# A helical minibinder against a bacterial SpoVG family protein

The target is a bacterial SpoVG family protein: MSELVVSEIQIIPVKPKDGLVAFASCIINNQLYLGSIAIYTSPSSPLGYRLAYPSRTLNNGTRISIAHPINKEAGFAIQKQIVEQYLKLMEESKW

The starting design is a 75-residue minibinder: GSSKSSERAFAKFHKLFMMLGALALFSKAAYEFEKKIMAEFGKDQSEKAIKKLVKMIKKFLKSQGFSDEELDKDQ

Computed backbone of the complex, before any changes:
């Protein structure tokens, strides 16, 4: 187990549609940029939200992942930190 | 959402933005461009602004070798 560092988190809220509430980006371990992350509402997920990581649709219609966590610990760490930042932003933006 | 034009513009933006994000993993130019696009999108999400961003992203991706077919088809 190593601590996965998620930094420079940017959250851009969007008008909710089909569960999508925001886009996000971040830096992993101060070395890898991970952009075009989508945040979706997901009642069964921790904090009520889940992430969709960058993917690409091939010519035959198959969707492949470009970047994604390879274990539960990494996935939870990224999701928790991004979703917490989203919730903080929405709370601070509440008017 | 009852505005179909606004929804179509956002859907195009979403598709192209995801393509840009995938490229940003491999290209410093794409990384810097995506940061610019995120900043502009965060400032103004009106239909007019989104249509402008769509044009900007399409132009950038064409300069990186993507074809018009890919830009209009990929989702």
């Amino acid at each position: 187990m190593s601590e996965l560092v998620v930094s420079e988190i940017q959250i851009i809220p969007v008008k909710p549609k089909d569960g999508l509430v925001a886009f996000a980006s971040c830096i992993i371990n101060n070395q890898l940029y991970l952009g075009s992350i989508a945040i979706y509402t997901s009642p069964s997920s921790p904090l009520g939200y889940r992430l969709a990581y960058p993917s690409r649709t091939l010519n035959n219609g198959t969707r492949i992942s470009i970047a994604h966590p390879i274990n539960k610990e990494a996935g939870f760490a990224i999701q928790k930190q991004i979703v917490e930042q989203y919730l903080k932003l929405m709370e601070e933006s509440k008017w | 959402g009852s505005s179909k034009s606004s929804e179509r513009a956002f859907a195009k933006f979403h598709k192209l933005f995801m393509m840009l994000g995938a490229l940003a993993l491999f290209s410093k130019a794409a990384y810097e461009f995506e940061k610019k696009i995120m900043a502009e999108f965060g400032k103004d999400q009106s239909e007019k602004a989104i249509k402008k961003l769509v044009k900007m992203i399409k132009k950038f991706l064409k300069s990186q070798g993507f074809s018009d077919e890919e830009l209009d088809k990929d989702q």

The site spans several target strands and their adjoining loops. On the target, Ile12, Val14, Leu20 and Phe23 form a hydrophobic patch, Tyr33 and Ser36 offer hydrogen bonds, and Ile66 provides more nonpolar surface. The binder meets these with two helices, the first carrying Phe10, His14, Phe17 and Leu25, the second Tyr31, Glu34, Met38 and Phe41.

All structures and binding outcomes here come from computation, not experiment. Each design adds substitutions to the best design so far and is compared with it.

## Around target Phe23, Tyr33 and Ser36

For binding to the target, H14F, K15H and E34D together are predicted to make little difference, so the starting design stays. Binder Phe14 keeps the histidine's contact with target Phe23 and also reaches Leu20. The shorter Asp34 still hydrogen-bonds to target Tyr33 but loses the glutamate's bonds to Ser36, while binder position 15 makes no lasting contact either way. A gain in packing may be offsetting a loss of hydrogen bonds.

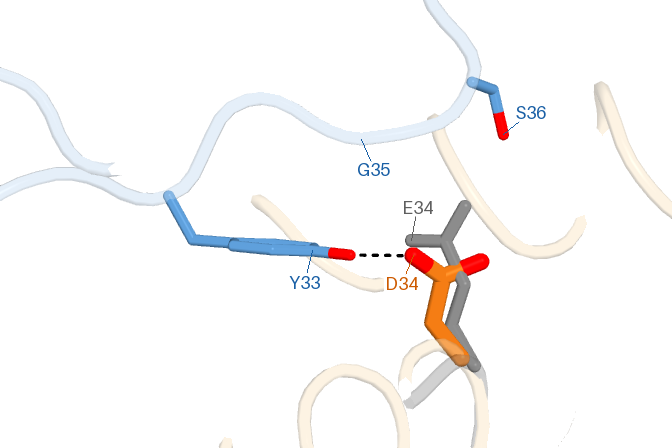
Binder substitution E34D, with the old side chain in gray, the new one in orange, and target Tyr33, Gly35 and Ser36 in blue. Only one of the repeated predictions is pictured each time, with dashes for its possible hydrogen bonds; some don't hold up in repeat predictions, and the text doesn't count them.

Versus the starting design, the F17L and D74E variant is predicted to be the weaker binder. Binder Phe17 lies against target Phe23 and Ser36, with a backbone hydrogen bond to the serine, whereas binder Asp74 has no stable partner. The variant cannot be placed reliably on the target, but losing the aromatic ring seems a likelier cause than lengthening an acid in the tail.

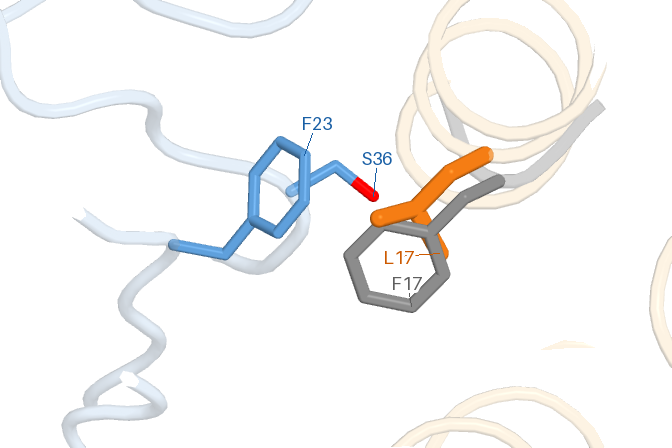
Binder substitution F17L beside target Phe23 and Ser36.

With L25M, M38I and D74Y, the binder is expected to bind less readily. Its Leu25 originally touches target Leu32 and Ile66, its Met38 rests on target Ala24 and Ser25, and its Asp74 makes no steady contact. A β-branched isoleucine may fit the strand less well than a flexible methionine, though with three changes and no dependable model of the complex, that is a guess.

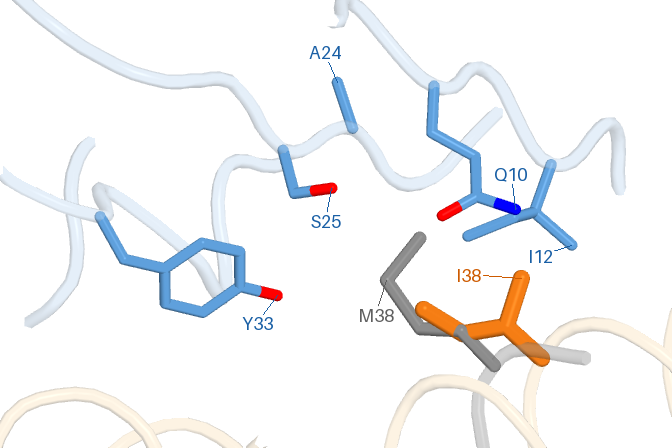
Binder substitution M38I with target Gln10, Ile12, Ala24, Ser25 and Tyr33.

For the E34L and K73L variant, predicted binding deteriorates. Binder Glu34 hydrogen-bonds to target Tyr33 and to both the side chain and backbone of Ser36, which a leucine side chain cannot do. The variant's position is uncertain, but binder Lys73 only grazes target Asn59, so suspicion falls on the missing carboxylate.

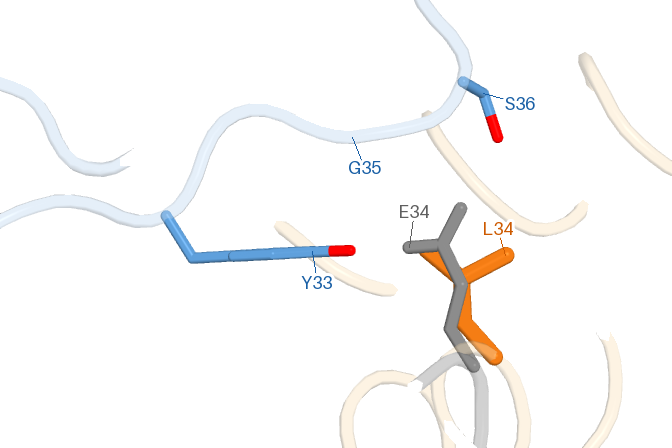
Binder substitution E34L beside target Tyr33, Gly35 and Ser36.

The design carrying E34Y, F41I and K73S has lower predicted affinity than the start. It exchanges the binder's Glu34 carboxylate for a bulky ring, shrinks the Phe41 side chain that covers target Ile12, Val14 and Phe23, and removes the lysine near target Asn59. No convincing arrangement emerges, and either helix substitution could be responsible.

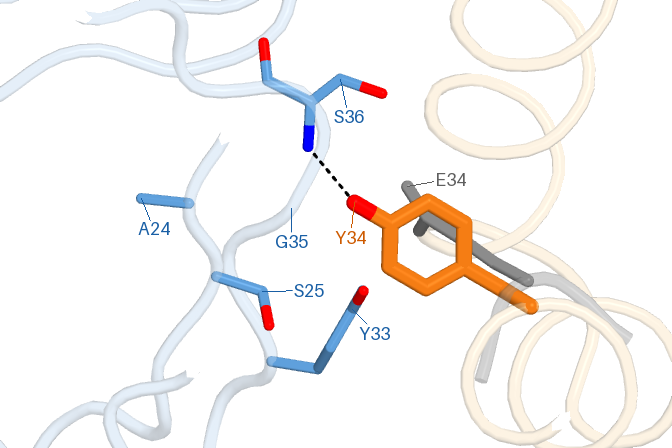
Binder substitution E34Y with target Ala24, Ser25, Tyr33, Gly35 and Ser36.

Y31F with Q75D is computed to harm binding. Binder Tyr31 leans on target Tyr33, and the binder's terminal Gln75 brushes target Thr57. Phenylalanine keeps the ring and the terminal contact is marginal, so the old contacts do not explain the result, and the new ones cannot be read with confidence.

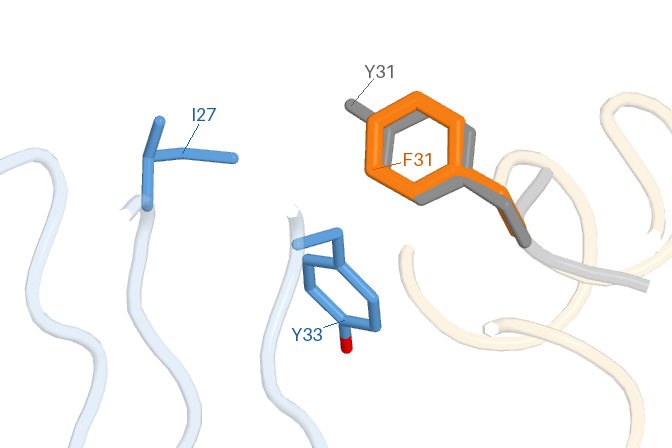
Binder substitution Y31F near target Ile27 and Tyr33.

## The target's Val14 to Leu20 loop and the Ile66 side

Compared with the starting design, the F10E and M18K variant is modelled as the weaker binder. Binder Phe10 sits among target Val14, Leu20 and Phe23, and binder Met18 lies against target Ser36. Both become charged, and the model no longer settles on a clear placement. Burying a carboxylate in the hydrophobic patch is plausibly costly, although the lysine may contribute too.

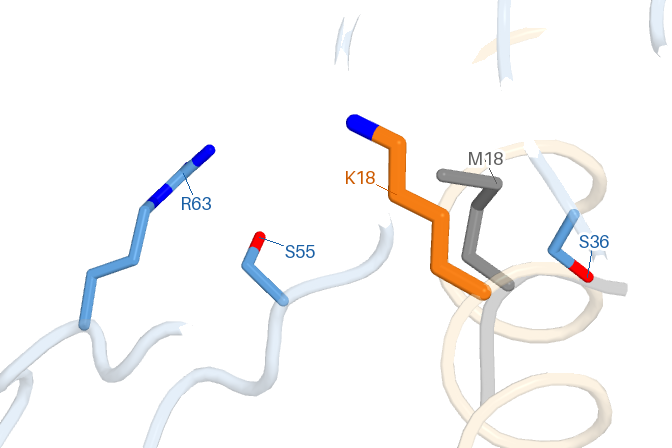
Binder substitution M18K with target Ser36, Ser55 and Arg63.

Given E7D, Y31V and K73A, the binder is predicted to bind more readily, and this becomes the best design so far. Where binder Glu7 has no regular partner, Asp7 rests against target Lys17 and forms a salt bridge with it. Binder Val31 keeps contact with target Tyr33, so a ring seems unnecessary there, and Ala73 gives up the faint touch on target Asn59. Elsewhere, binder Leu25 gains target Ala67, and binder Met18 leaves target Ser36. The salt bridge is an attractive explanation, but its share cannot be separated from the others.

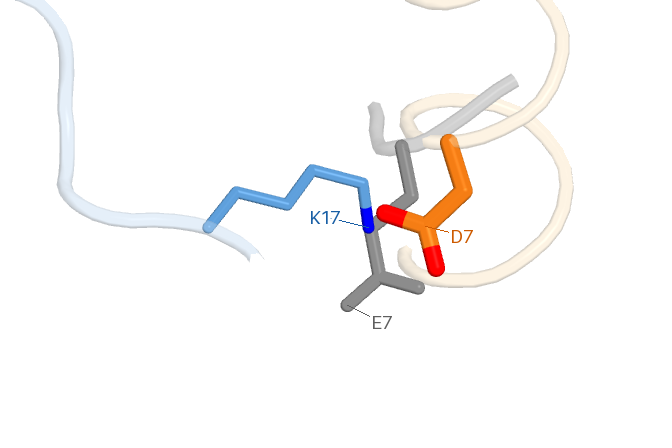
Binder substitution E7D beside target Lys17.

When A24G, L25A and Q75H are added to that design, predicted binding weakens. Binder Gly24 loses the alanine's contact with target Tyr33. Ala25 scarcely reaches target Ile66, where the leucine covers Leu32, Ile66 and Ala67, and His75 loses the light touch on target Thr57. Binder Met18 and Phe26 pick up target Ser36 and Ile66 respectively, apparently too little to repay the nonpolar surface trimmed from the first helix.

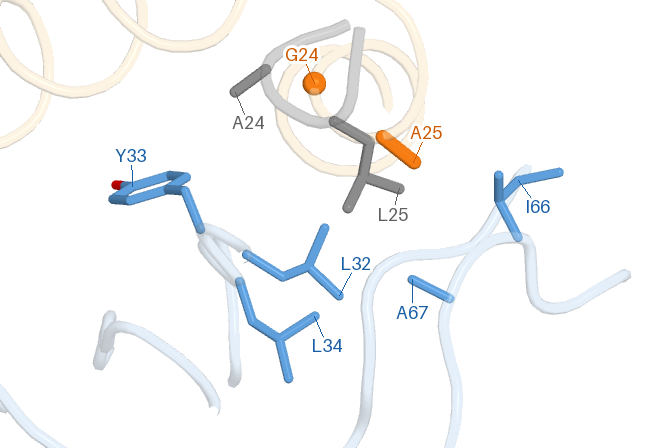
Binder substitutions L25A and A24G with target Leu32, Tyr33, Leu34, Ile66 and Ala67.

The A22G and E34K variant has far lower computed affinity than the best design so far. Glycine removes the binder methyl group that touches target Ile66 and may loosen the helix. Lysine puts a positive hydrogen-bond donor where binder Glu34 can accept bonds from target Tyr33 and Ser36. That mismatch is a reasonable suspect, though there is no trustworthy structure to check it against.

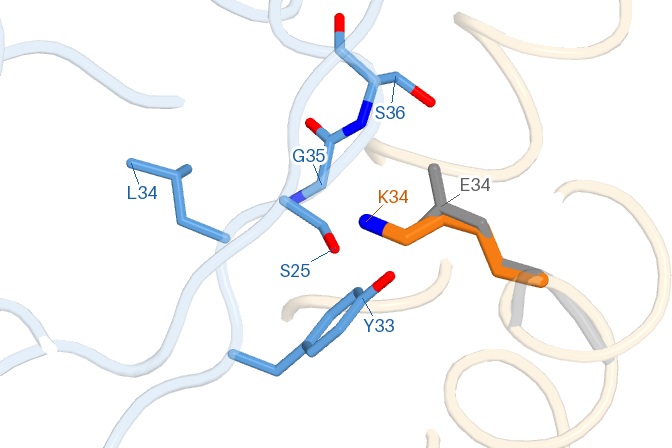
Binder substitution E34K, with the variant laid onto the earlier design's pose, near target Tyr33, Gly35 and Ser36.

For binding to the target, F10W, E34S and K35V are predicted to be very harmful. All three alter binder residues in the interface: Phe10 in the hydrophobic patch, Glu34 against target Tyr33, Gly35 and Ser36, and Lys35 alongside target Tyr33. Serine is probably too short to replace the glutamate, and tryptophan may crowd the patch, but the complex is too uncertain to apportion the loss.

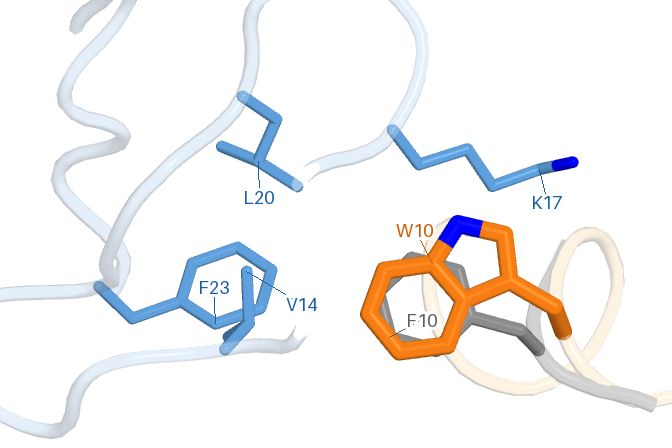
Binder substitution F10W among target Val14, Lys17, Leu20 and Phe23.

## The middle of the first helix and its surroundings

Against the best design so far, the H14Y and A22L variant is predicted to be the stronger binder, and both substitutions are carried forward. Binder His14 touches only target Phe23, whereas Tyr14 also meets Leu20 and Ala38 and hydrogen-bonds to target Tyr40. Binder Leu22 keeps the alanine's contact with target Ile66 and extends to Pro54, Ser55 and Arg56, while binder Met18 returns to target Ser36. Both larger side chains appear to fill available space, with tyrosine offering a hydroxyl that the earlier Phe14 lacks. Either or both may account for the gain.

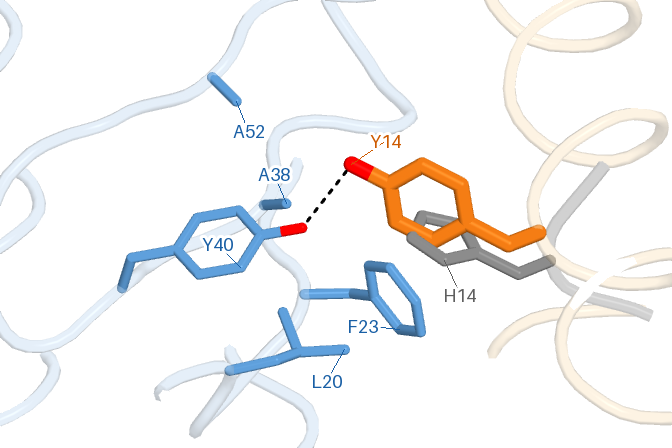
Binder substitution H14Y with target Leu20, Phe23, Ala38, Tyr40 and Ala52.

With E34M and E70R, the binder is expected to bind much less readily. Its Met34 still lies against target Tyr33, Gly35 and Ser36 but makes none of the glutamate's hydrogen bonds. Binder Glu70 forms a salt bridge with target Arg56, and Arg70 replaces that with two neighboring positive charges. The bond from binder Tyr14 to target Tyr40 also goes, as do the contacts of binder Phe13 with target Phe23 and binder Leu22 with target Pro54. Filling the space seems insufficient when polar pairings are broken at two places.

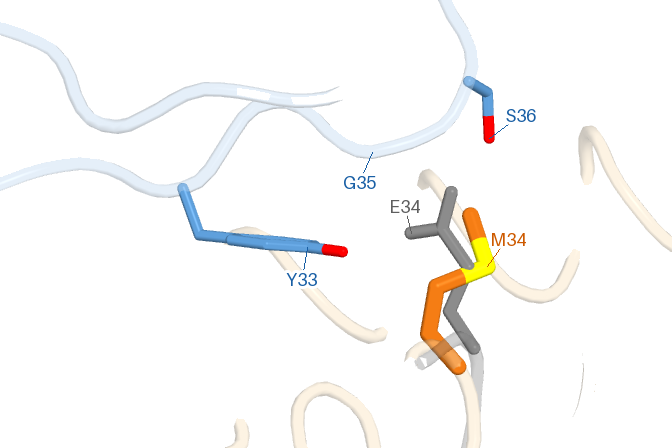
Binder substitution E34M beside target Tyr33, Gly35 and Ser36.

For the F17M and V31A variant, modelled binding deteriorates sharply. Binder Met17 preserves the backbone hydrogen bond to target Ser36 but loses the ring's packing against Phe23 and Ser36. Binder Ala31 still touches target Tyr33, as the valine does, and binder Met38 slips off target Ser25. Together with the earlier leucine variant, this suggests that position 17 needs the phenyl ring's shape as well as its hydrophobicity.

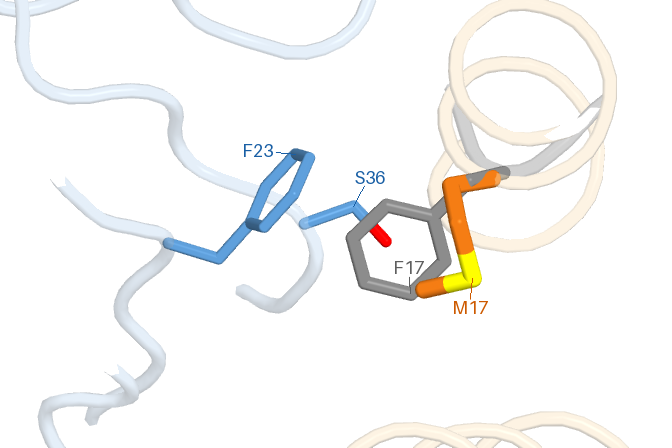
Binder substitution F17M beside target Phe23 and Ser36.

The design with D7T, F10L and G21L has much lower predicted affinity. Threonine cannot make binder Asp7's salt bridge to target Lys17, and leucine offers less surface than Phe10 to target Val14, Lys17, Leu20 and Phe23. Binder Gly21 comes close enough to target Ser36 for a backbone hydrogen bond, so a leucine there may hold the helix away. With no reliable placement, all three explanations remain open.

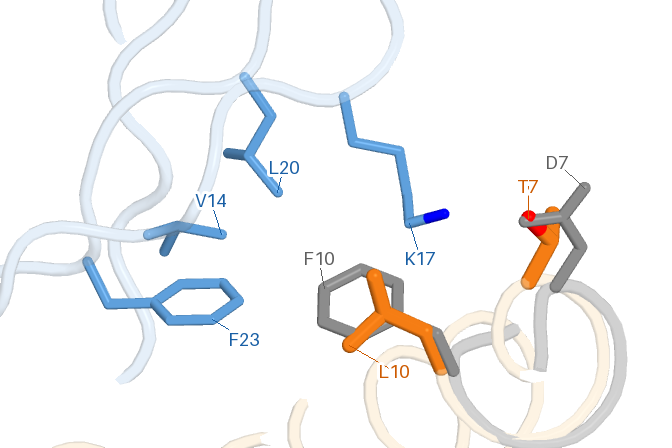
Binder substitutions F10L and D7T, with the variant laid onto the earlier design's pose, near target Val14, Lys17, Leu20 and Phe23.

F17D with A24L is computed to be severely detrimental to binding. Aspartate brings a small charged group to the spot where binder Phe17 meets target Phe23, and leucine adds bulk where binder Ala24 already touches target Tyr33. The model finds no clear way to seat this variant, as might follow from lost packing, a buried charge or crowding.

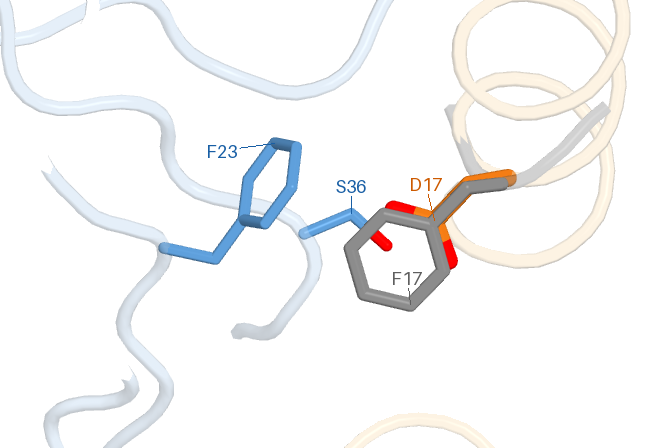
Binder substitution F17D, with the variant laid onto the earlier design's pose, beside target Phe23 and Ser36.

Versus the best design so far, the A11G and K15Y variant is predicted to bind more strongly, and it takes that design's place. Binder position 11 has no persistent target contact before or after. Tyr15 only skims target Thr57, where the lysine has no steady partner, and binder Leu22 actually loses target Pro54, Ser55 and Arg56. The contacts do not account for this improvement.

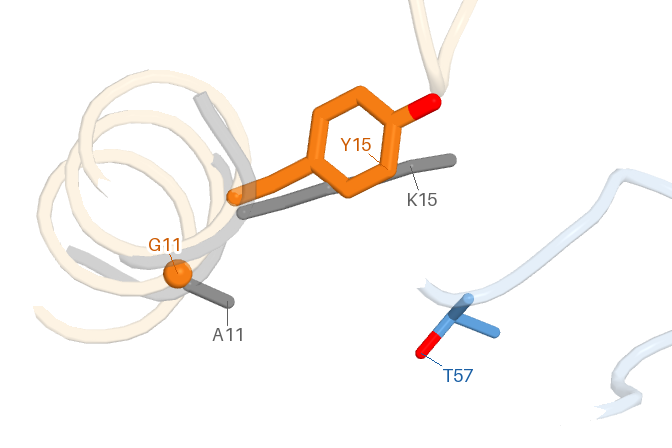
Binder substitutions K15Y and A11G with target Thr57.

With F17Y and L25K added, the binder is predicted to bind far less readily. Tyrosine keeps the ring of binder Phe17 but adds a hydroxyl that may be hard to accommodate near target Phe23 and Ser36. Binder Leu25 by now only lightly touches target Leu32, Tyr33, Ile66 and Ala67, yet lysine would bring a charge to that largely nonpolar surface. The binding geometry is unresolved, and neither substitution can be singled out.

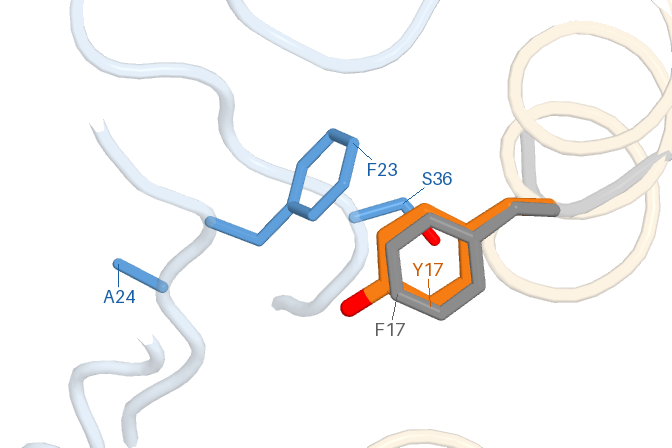
Binder substitution F17Y, with the variant laid onto the earlier design's pose, near target Phe23, Ala24 and Ser36.

## The interface as a whole

The best design overall carries E7D, A11G, H14Y, K15Y, A22L, Y31V and K73A. Its predicted binding is far better than that of the start, and its interface is modelled with moderate confidence.

Its sequence is: GSSKSSDRAFGKFYYLFMMLGLLALFSKAAVEFEKKIMAEFGKDQSEKAIKKLVKMIKKFLKSQGFSDEELDADQ

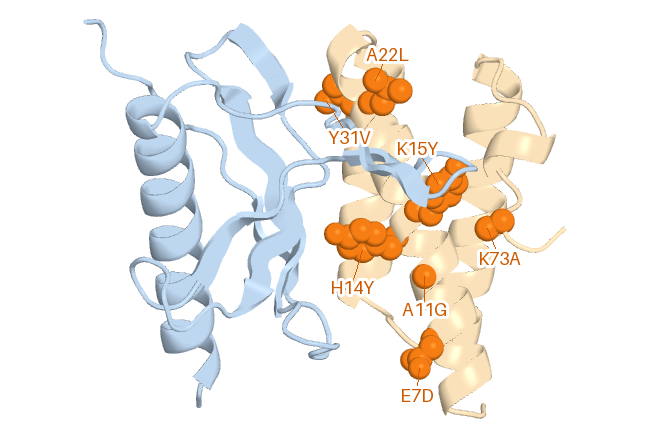
The whole final complex, with the target in pale blue, the binder in pale orange and the side chains that differ from the start as orange spheres.

Because the substitutions always come in groups, preferences at single positions are inferences. Over the target's hydrophobic patch around Phe23, the predictions favor phenylalanine at binder positions 10, 17 and 41, with a tyrosine at 14 that can reach target Tyr40. Beside target Tyr33 and Ser36 they favor a carboxylate at binder position 34, where glutamate makes the fuller set of hydrogen bonds and aspartate is the only replacement found in a design that holds level.

Around that core, they favor small binder residues at 21 and 24, leucines at 22 and 25 toward target Ile66, valine at 31 against target Tyr33, and methionine at 38 across the strands. Acids at binder positions 7 and 70 suit target Lys17 and Arg56, although only the first pairing features in the final interface. Binder Gly11 and Tyr15 are favored as a pair, for no evident structural reason.

The predictions argue against replacing binder Phe17, even conservatively, or removing the acid at 34. They also disfavor designs that put charges on the nonpolar contacts, trim binder Leu25, add bulk at 21 or 24, or set a positive residue opposite target Arg56.